# How an Antibody Fv Meets a Halobacterial DUF4198 Protein

## The starting design on its target

The target is a DUF4198 domain-containing protein from Halobacteria, and the binder is an antibody Fv, the paired variable domains VH and VL. Residues are numbered straight along each chain as shown, not by an antibody scheme.

Target: MLTTHIKVDRQLVLETDRDDATVGDTVTVRVRDDWNRPVEGATIRTERGEHRTDESGRCRLTFREPGFWTLVAVKPSTDRVAYEPGRLLLRVASGSSSPRVVR

Starting design: VH: QVQLQQSGPGLVKPSGTLSLTCAVSGASITSSALWSWVRQSPGRGLEWIGGIFGGGDTFYSPSLKSRVTMSVDQPKNQFSLHLTSVTAADTAVYYCARWDPNGDYWGQGTLVTVSS VL: DIQLTQSPSSLSVSVGDRVTITCRASQAIGLFLAWYQQKPGKAPKLLLYAADILQSGVPSRFSGSGSGTDFTLTISSLQPEDFATYYCQHDSRWTFFGGGTKVEIK

Every structure and every verdict on binding here comes from a computer model, not from an experiment.

The binder sits across several target strands and the loops beside them. At the centre is a greasy patch around the target's F68, which meets VH L34, W48, F53 and F59 and VL T95. To one side lies acidic ground, E47 and E65, where VL R93 forms salt bridges. The target's arginines supply positive charge: R91 faces VH D57, R87 lies under CDR-H3, and R45 lies beneath CDR-L1. Each candidate below changes one or more residues of the working design, the best version so far, and is compared with it.

## The VL rim: CDR-L2 and CDR-L3

The first candidate is VL I53E. I53 sits in CDR-L2, its greasy side chain resting on the target's P85. With I53E in place, predicted binding to the target is weaker than for the working design, which stays unchanged. E53 only grazes P85, probably because a charged side chain gains little from a nonpolar proline.

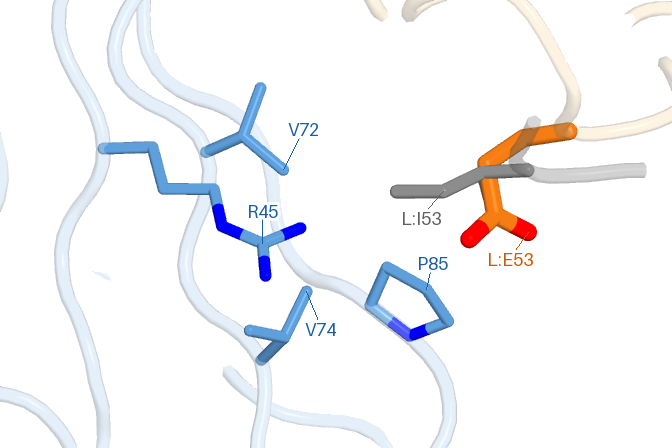
Close-up of VL I53E, with the old side chain gray, the new one orange, and target residues R45, V72, V74 and P85 blue. Here and below, any dashes link polar atoms that lie close in one sampled model; the text goes by what most predictions agree on, which may be fewer bonds.

Next is VL R93M in CDR-L3. R93 pairs with the acids E47 and E65, lies against E65 and W69, and shares a backbone-to-backbone hydrogen bond with F68, though the like-charged R48 is close. R93M on the binder: predicted binding is down against the working design, so R93 stays. M93 keeps only the W69 contact. Methionine has no charge to offer the two glutamates, a likely cost that a new salt bridge from VL D52 to R45 does not appear to cover.

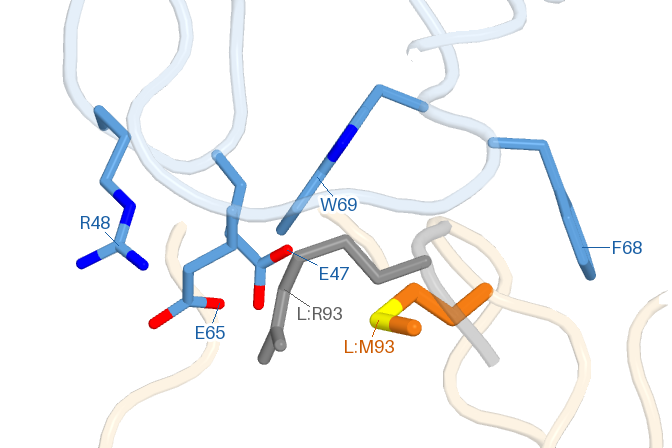
Close-up of VL R93M beside target residues E47, R48, E65, F68 and W69.

## CDR-H2 and CDR-H3, with a visit to CDR-L1

This candidate joins three substitutions: VH D57S + VH G103F + VL G30I. D57, in CDR-H2, forms a salt bridge with R91; G103, in CDR-H3, grazes R87; G30, in CDR-L1, grazes E47. Bottom line on the trio: poorer predicted binding, and none of it is kept. S57 loses the salt bridge and F103 finds no lasting contact, while I30 now leans on E47 and R48. A lost charge pair may contribute, but the three effects cannot be separated.

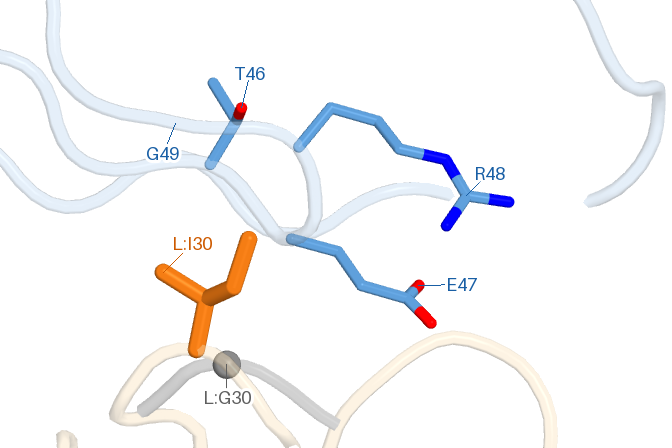
Close-up of VL G30I beside target residues T46, E47, R48 and G49.

Another trio follows: VH D57E + VH D100S + VH P101V. D57 pairs with R91, D100 makes a backbone hydrogen bond to R87, and P101 rests on R87, the last two from CDR-H3. The thing to know about this combination is that it is predicted to weaken the interaction with the target; the working design stands. E57 keeps the salt bridge and adds A93, and V101 adds T70, but S100 loses the hydrogen bond. That loss is a possible cause, though nothing here isolates it.

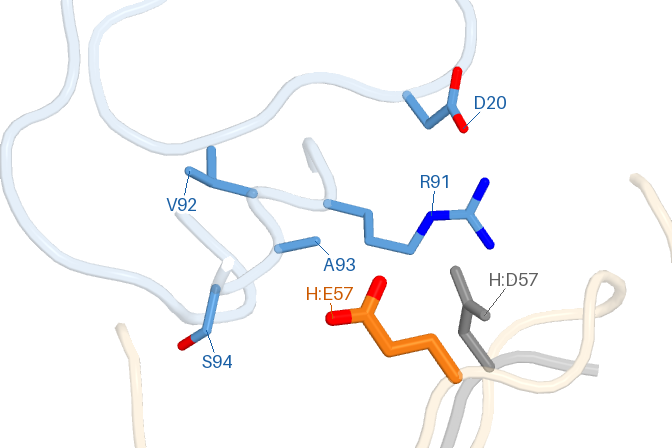
Close-up of VH D57E beside target residues D20, R91, V92, A93 and S94.

## CDR-L3 position 94 and CDR-H2 position 57

The next candidate is VL W94Y. W94 sits in CDR-L3 and only skims the target's F68. With W94Y in place, predicted binding to the target is stronger than for the working design, so Y94 is carried forward. Y94 lightly touches P66 as well as F68. So small a change in contacts does not really explain the gain; a less bulky aromatic ring with a polar hydroxyl may simply suit this spot better.

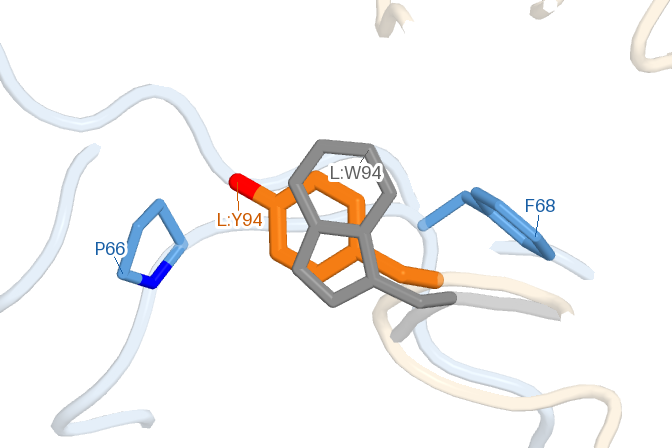
Close-up of VL W94Y beside target residues P66 and F68.

VH D57G then tests CDR-H2 on its own. D57 holds R91 by contact and salt bridge, but also lies near D20, another negative charge. D57G on the binder: predicted binding is flat against the working design, and D57 is retained. G57 merely brushes R91. Perhaps the attraction to R91 was largely offset by repulsion from D20, leaving little to lose.

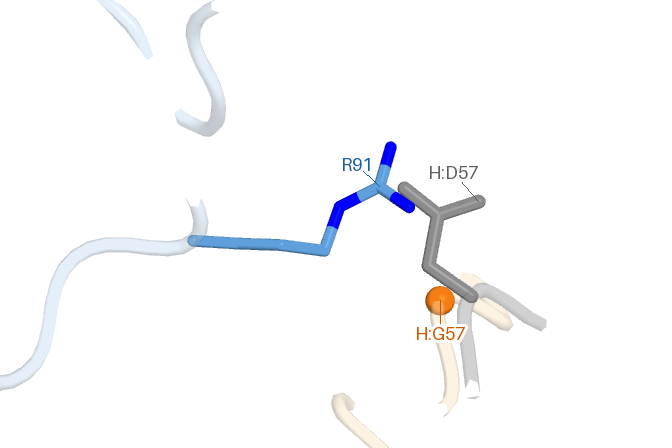
Close-up of VH D57G beside target residue R91.

## The tip of CDR-H3 and the base of CDR-H1

The candidate here is VH D100Q in CDR-H3, where D100 now makes only light contact with R87. Bottom line on D100Q: poorer predicted binding, so D100 remains. Q100 touches R87 just as lightly, and neighbours gain contacts: P101 reaches T70 and L89, and N102 hydrogen-bonds to R87. F59, however, leaves R91. The contacts alone do not settle the matter; losing a negative charge near an arginine is one plausible cost.

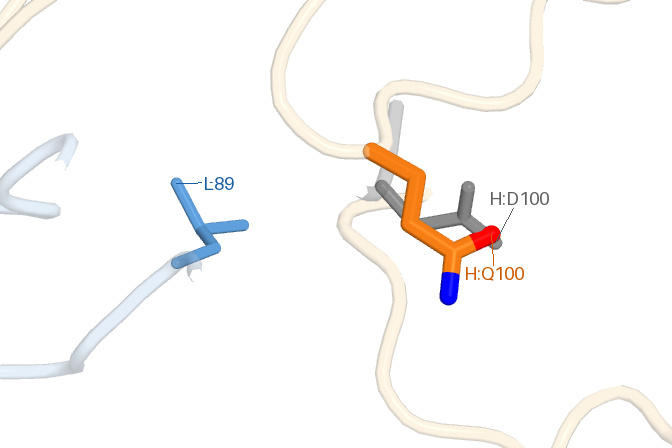
Close-up of VH D100Q beside target residue L89.

One residue along is VH P101N. P101 rests against R87. The thing to know about P101N is that it is predicted to strengthen the interaction with the target, and N101 joins the working design. N101 lies on R87 and L88, its backbone hydrogen-bonds to R87, and its side chain hydrogen-bonds to the backbone of L89. A small polar side chain seems well suited to an exposed strand backbone.

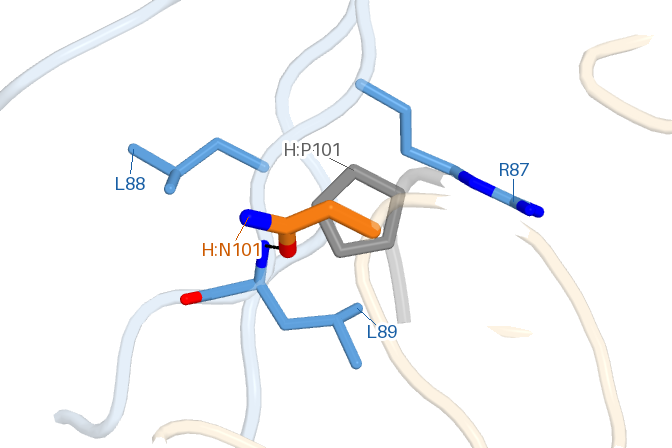
Close-up of VH P101N beside target residues R87, L88 and L89.

VH L34V moves to CDR-H1, where L34 presses on F68. With L34V in place, predicted binding to the target is weaker than for the working design, and L34 is kept. V34 still meets F68, but it is a smaller side chain and probably covers less of that greasy surface.

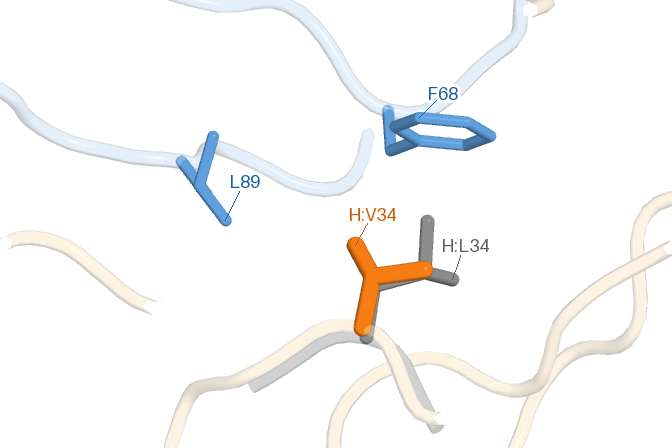
Close-up of VH L34V beside target residues F68 and L89.

Back in CDR-H3, VH N101W replaces the asparagine that bonds to R87 and L89. N101W on the binder: predicted binding is down against the working design, so N101 stays. W101 still lies on R87 but makes neither hydrogen bond, and VL H90 loses its hold on E47. Bulk on the arginine apparently does not repay the lost polar contacts.

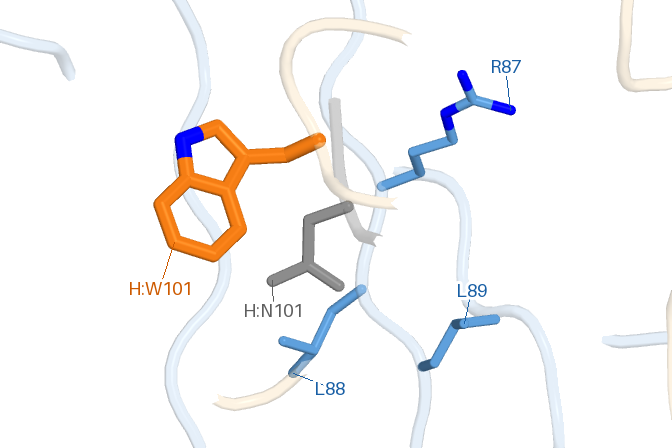
Close-up of VH N101W beside target residues R87, L88 and L89.

VH N101Y puts a different aromatic residue, this one with a hydroxyl, in the same place. Bottom line on N101Y: poorer predicted binding, and N101 is again retained. Y101 also rests on R87 without either of asparagine's hydrogen bonds, which suggests that size, not just missing polarity, works against it.

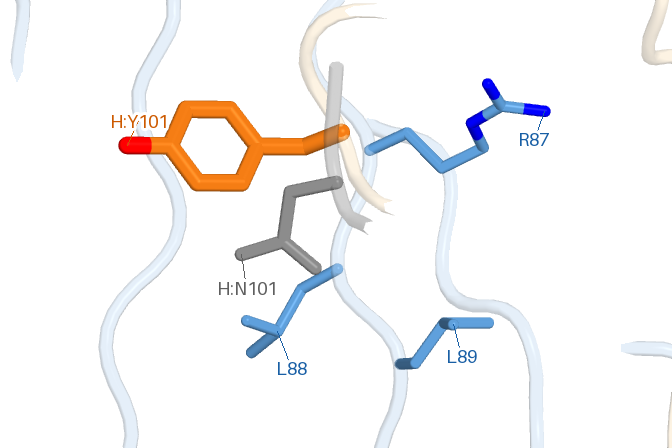
Close-up of VH N101Y beside target residues R87, L88 and L89.

## CDR-H2 and its VL partners

Three substitutions arrive together: VH G56Y + VH T58A + VL L31K. G56, in CDR-H2, skims R91; nearby T58 has no lasting contact; L31, in CDR-L1, lies on R45. The thing to know about this trio is that it is predicted to strengthen the interaction with the target, and all three are carried forward. Y56 hydrogen-bonds to D19 and covers D20, R91 and P99. A58 remains without contact, and K31 still lies on R45. D57 trades its salt bridge for a backbone hydrogen bond to R91, and VL Q55 gains a hydrogen bond to R87. Y56 brings the most visible new contacts, but the gain belongs to the group.

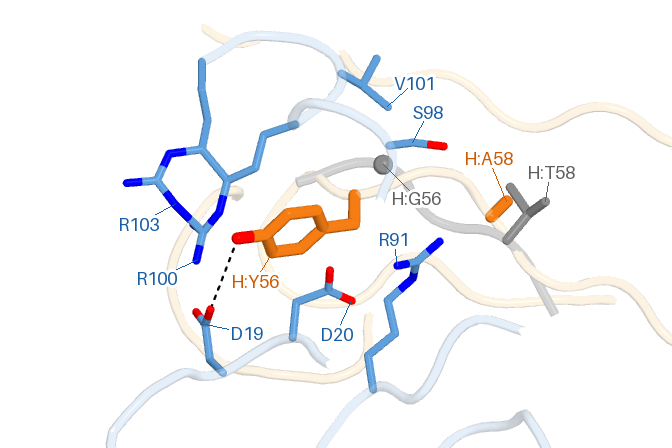
Close-up of VH G56Y and T58A beside target residues D19, D20, R91, S98, R100, V101 and R103.

VL Y94L returns to CDR-L3, where Y94 now rests on G67. With Y94L in place, predicted binding to the target is weaker than for the working design, so Y94 stays. L94 shifts to L89, while VH W48 leaves F68 and VH Y56 leaves D20. Leucine has neither the ring nor the hydroxyl of tyrosine, which may be why it serves less well.

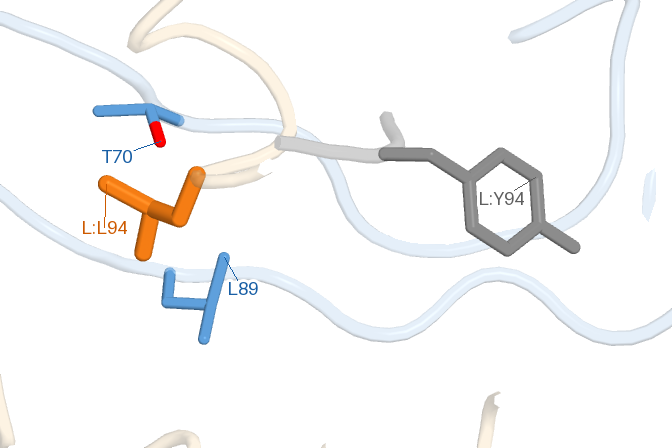
Close-up of VL Y94L beside target residues T70 and L89, with the old binder laid onto the new pose.

The next candidate combines VH Y56V + VH D57S + VL R93K. Y56 holds D19, D20, R91 and P99; D57 makes its backbone bond to R91; R93 pairs with E47 and E65. This trio on the binder: predicted binding is far down against the working design, and none of it is kept. V56 only grazes R91, S57 still hydrogen-bonds to R91, and K93 keeps its salt bridge with E65 but not E47. Lost polar and charged contacts fit the large drop, without showing which substitution matters most.

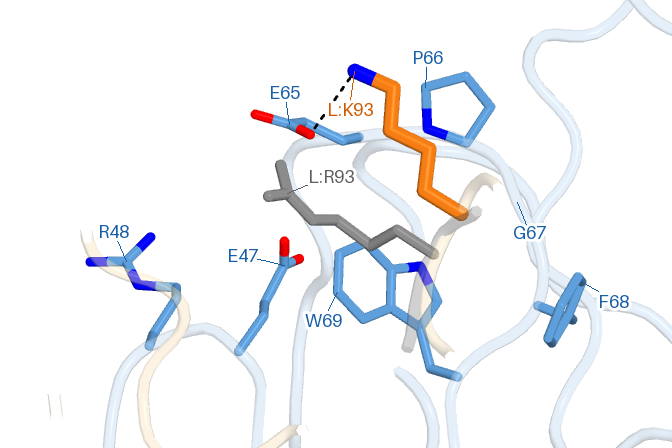
Close-up of VL R93K beside target residues E47, R48, E65, P66, G67, F68 and W69.

## CDR-L2, CDR-H3 and the turn of CDR-L3

VL I53F revisits CDR-L2, where I53 lies on P85. Bottom line on I53F: predicted binding is unaffected, and I53 remains. F53 keeps P85 and adds the target's V74. One greasy side chain seems to do about as well as another here.

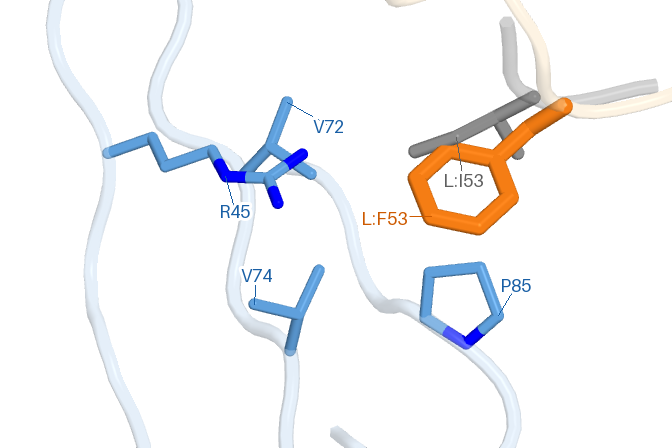
Close-up of VL I53F beside target residues R45, V72, V74 and P85.

VH D100Y alters CDR-H3, where D100 lightly touches R87 and L89. The thing to know about D100Y is that it is predicted to weaken the interaction with the target; D100 stays. Y100 settles on nothing, Y56 leaves D20, and the framework residue VH V72 leaves V102. As with glutamine, a negative charge near R87 is gone, which may matter.

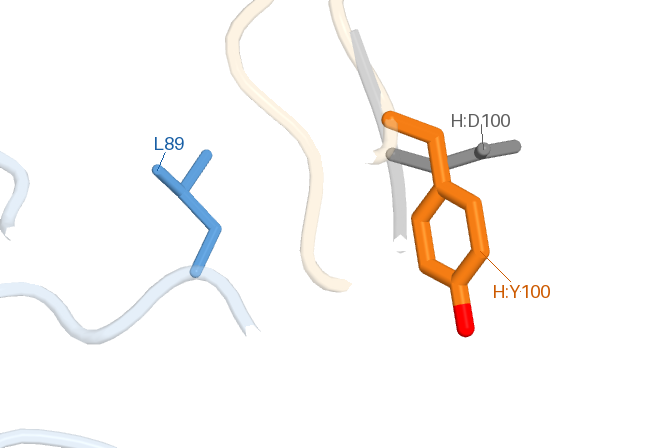
Close-up of VH D100Y beside target residue L89.

VL D91I changes a CDR-L3 residue whose backbone hydrogen-bonds to T70. With D91I in place, predicted binding to the target is far weaker than for the working design, and D91 is kept. I91 lies on F68, but the bond to T70 is gone and VH F59 leaves R91. An added greasy contact apparently cannot pay for that.

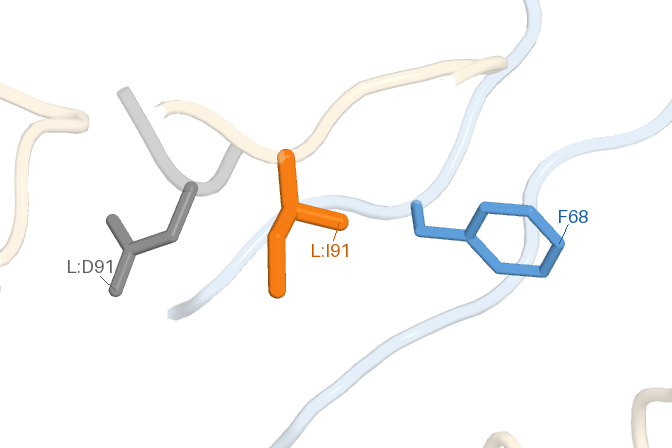
Close-up of VL D91I beside target residue F68.

VL S92K alters the next residue, whose side chain hydrogen-bonds to the backbone of T70. S92K on the binder: predicted binding is far down against the working design, which keeps S92. K92 forms salt bridges with E47 and E65, yet the whole binder shifts, the T70 bond disappears, and Y56 leaves D20 and R91. New charge pairs seem a poor exchange for the small polar residue's place.

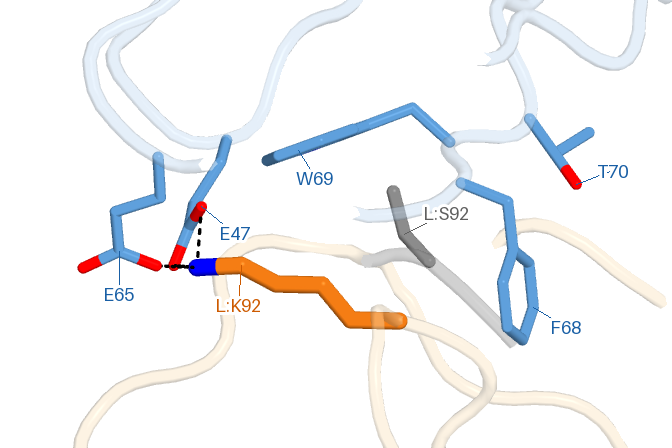
Close-up of VL S92K beside target residues E47, E65, F68, W69 and T70.

The overall best is therefore the working design carrying VL W94Y, VH P101N and the trio VH G56Y + VH T58A + VL L31K. Its predicted binding is far stronger than that of the starting design, and the model is confident in its pose.

Final design: VH: QVQLQQSGPGLVKPSGTLSLTCAVSGASITSSALWSWVRQSPGRGLEWIGGIFGGYDAFYSPSLKSRVTMSVDQPKNQFSLHLTSVTAADTAVYYCARWDNNGDYWGQGTLVTVSS VL: DIQLTQSPSSLSVSVGDRVTITCRASQAIGKFLAWYQQKPGKAPKLLLYAADILQSGVPSRFSGSGSGTDFTLTISSLQPEDFATYYCQHDSRYTFFGGGTKVEIK

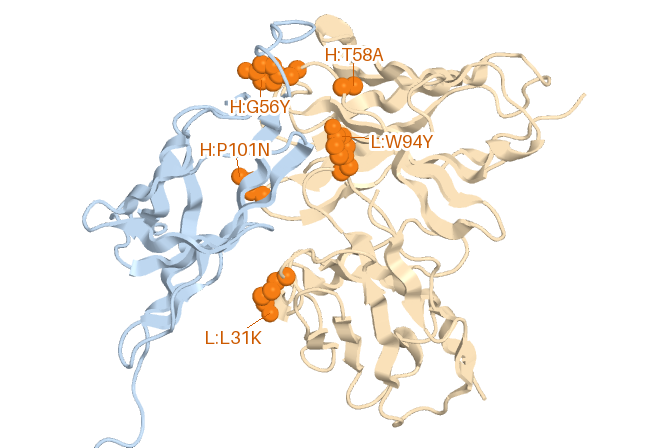
The whole final complex, with the target pale blue, the binder pale orange, and the side chains that differ from the start shown as orange spheres.

## What this target wants from a binder

The predictions favor a greasy centre, charge at the edges and small polar groups along the strand backbones. Around the target's F68, VH L34 does better than the shorter valine. VH F53 and F59 and VL F32 also line the interface, but no substitution tests them.

At VL 93, the acidic pair E47 and E65 favors arginine: methionine alone is predicted to be worse, while lysine appears only in a losing group. Beside it, D91 and S92 are best left alone, since isoleucine and lysine there bring large predicted losses despite new contacts. VL 94 favors tyrosine over both tryptophan and leucine, for reasons the contacts only partly show. VL 53 accepts isoleucine or phenylalanine but not glutamate.

On VH, position 101 favors asparagine, which can bond along the strand at R87 and L89; bulky tryptophan and tyrosine are predicted to do worse. Position 100 favors aspartate near R87 over glutamine or tyrosine. Position 57 looks forgiving, as glycine changes little, and serine and glutamate were seen only in groups. Tyrosine at 56 is promising for reaching D19 and D20, though its share of the gain is unproven.

The broader caution is to avoid charge against the proline rim, bulk at the CDR-H3 tip, and any new contact bought by giving up a hydrogen bond to the strand backbone.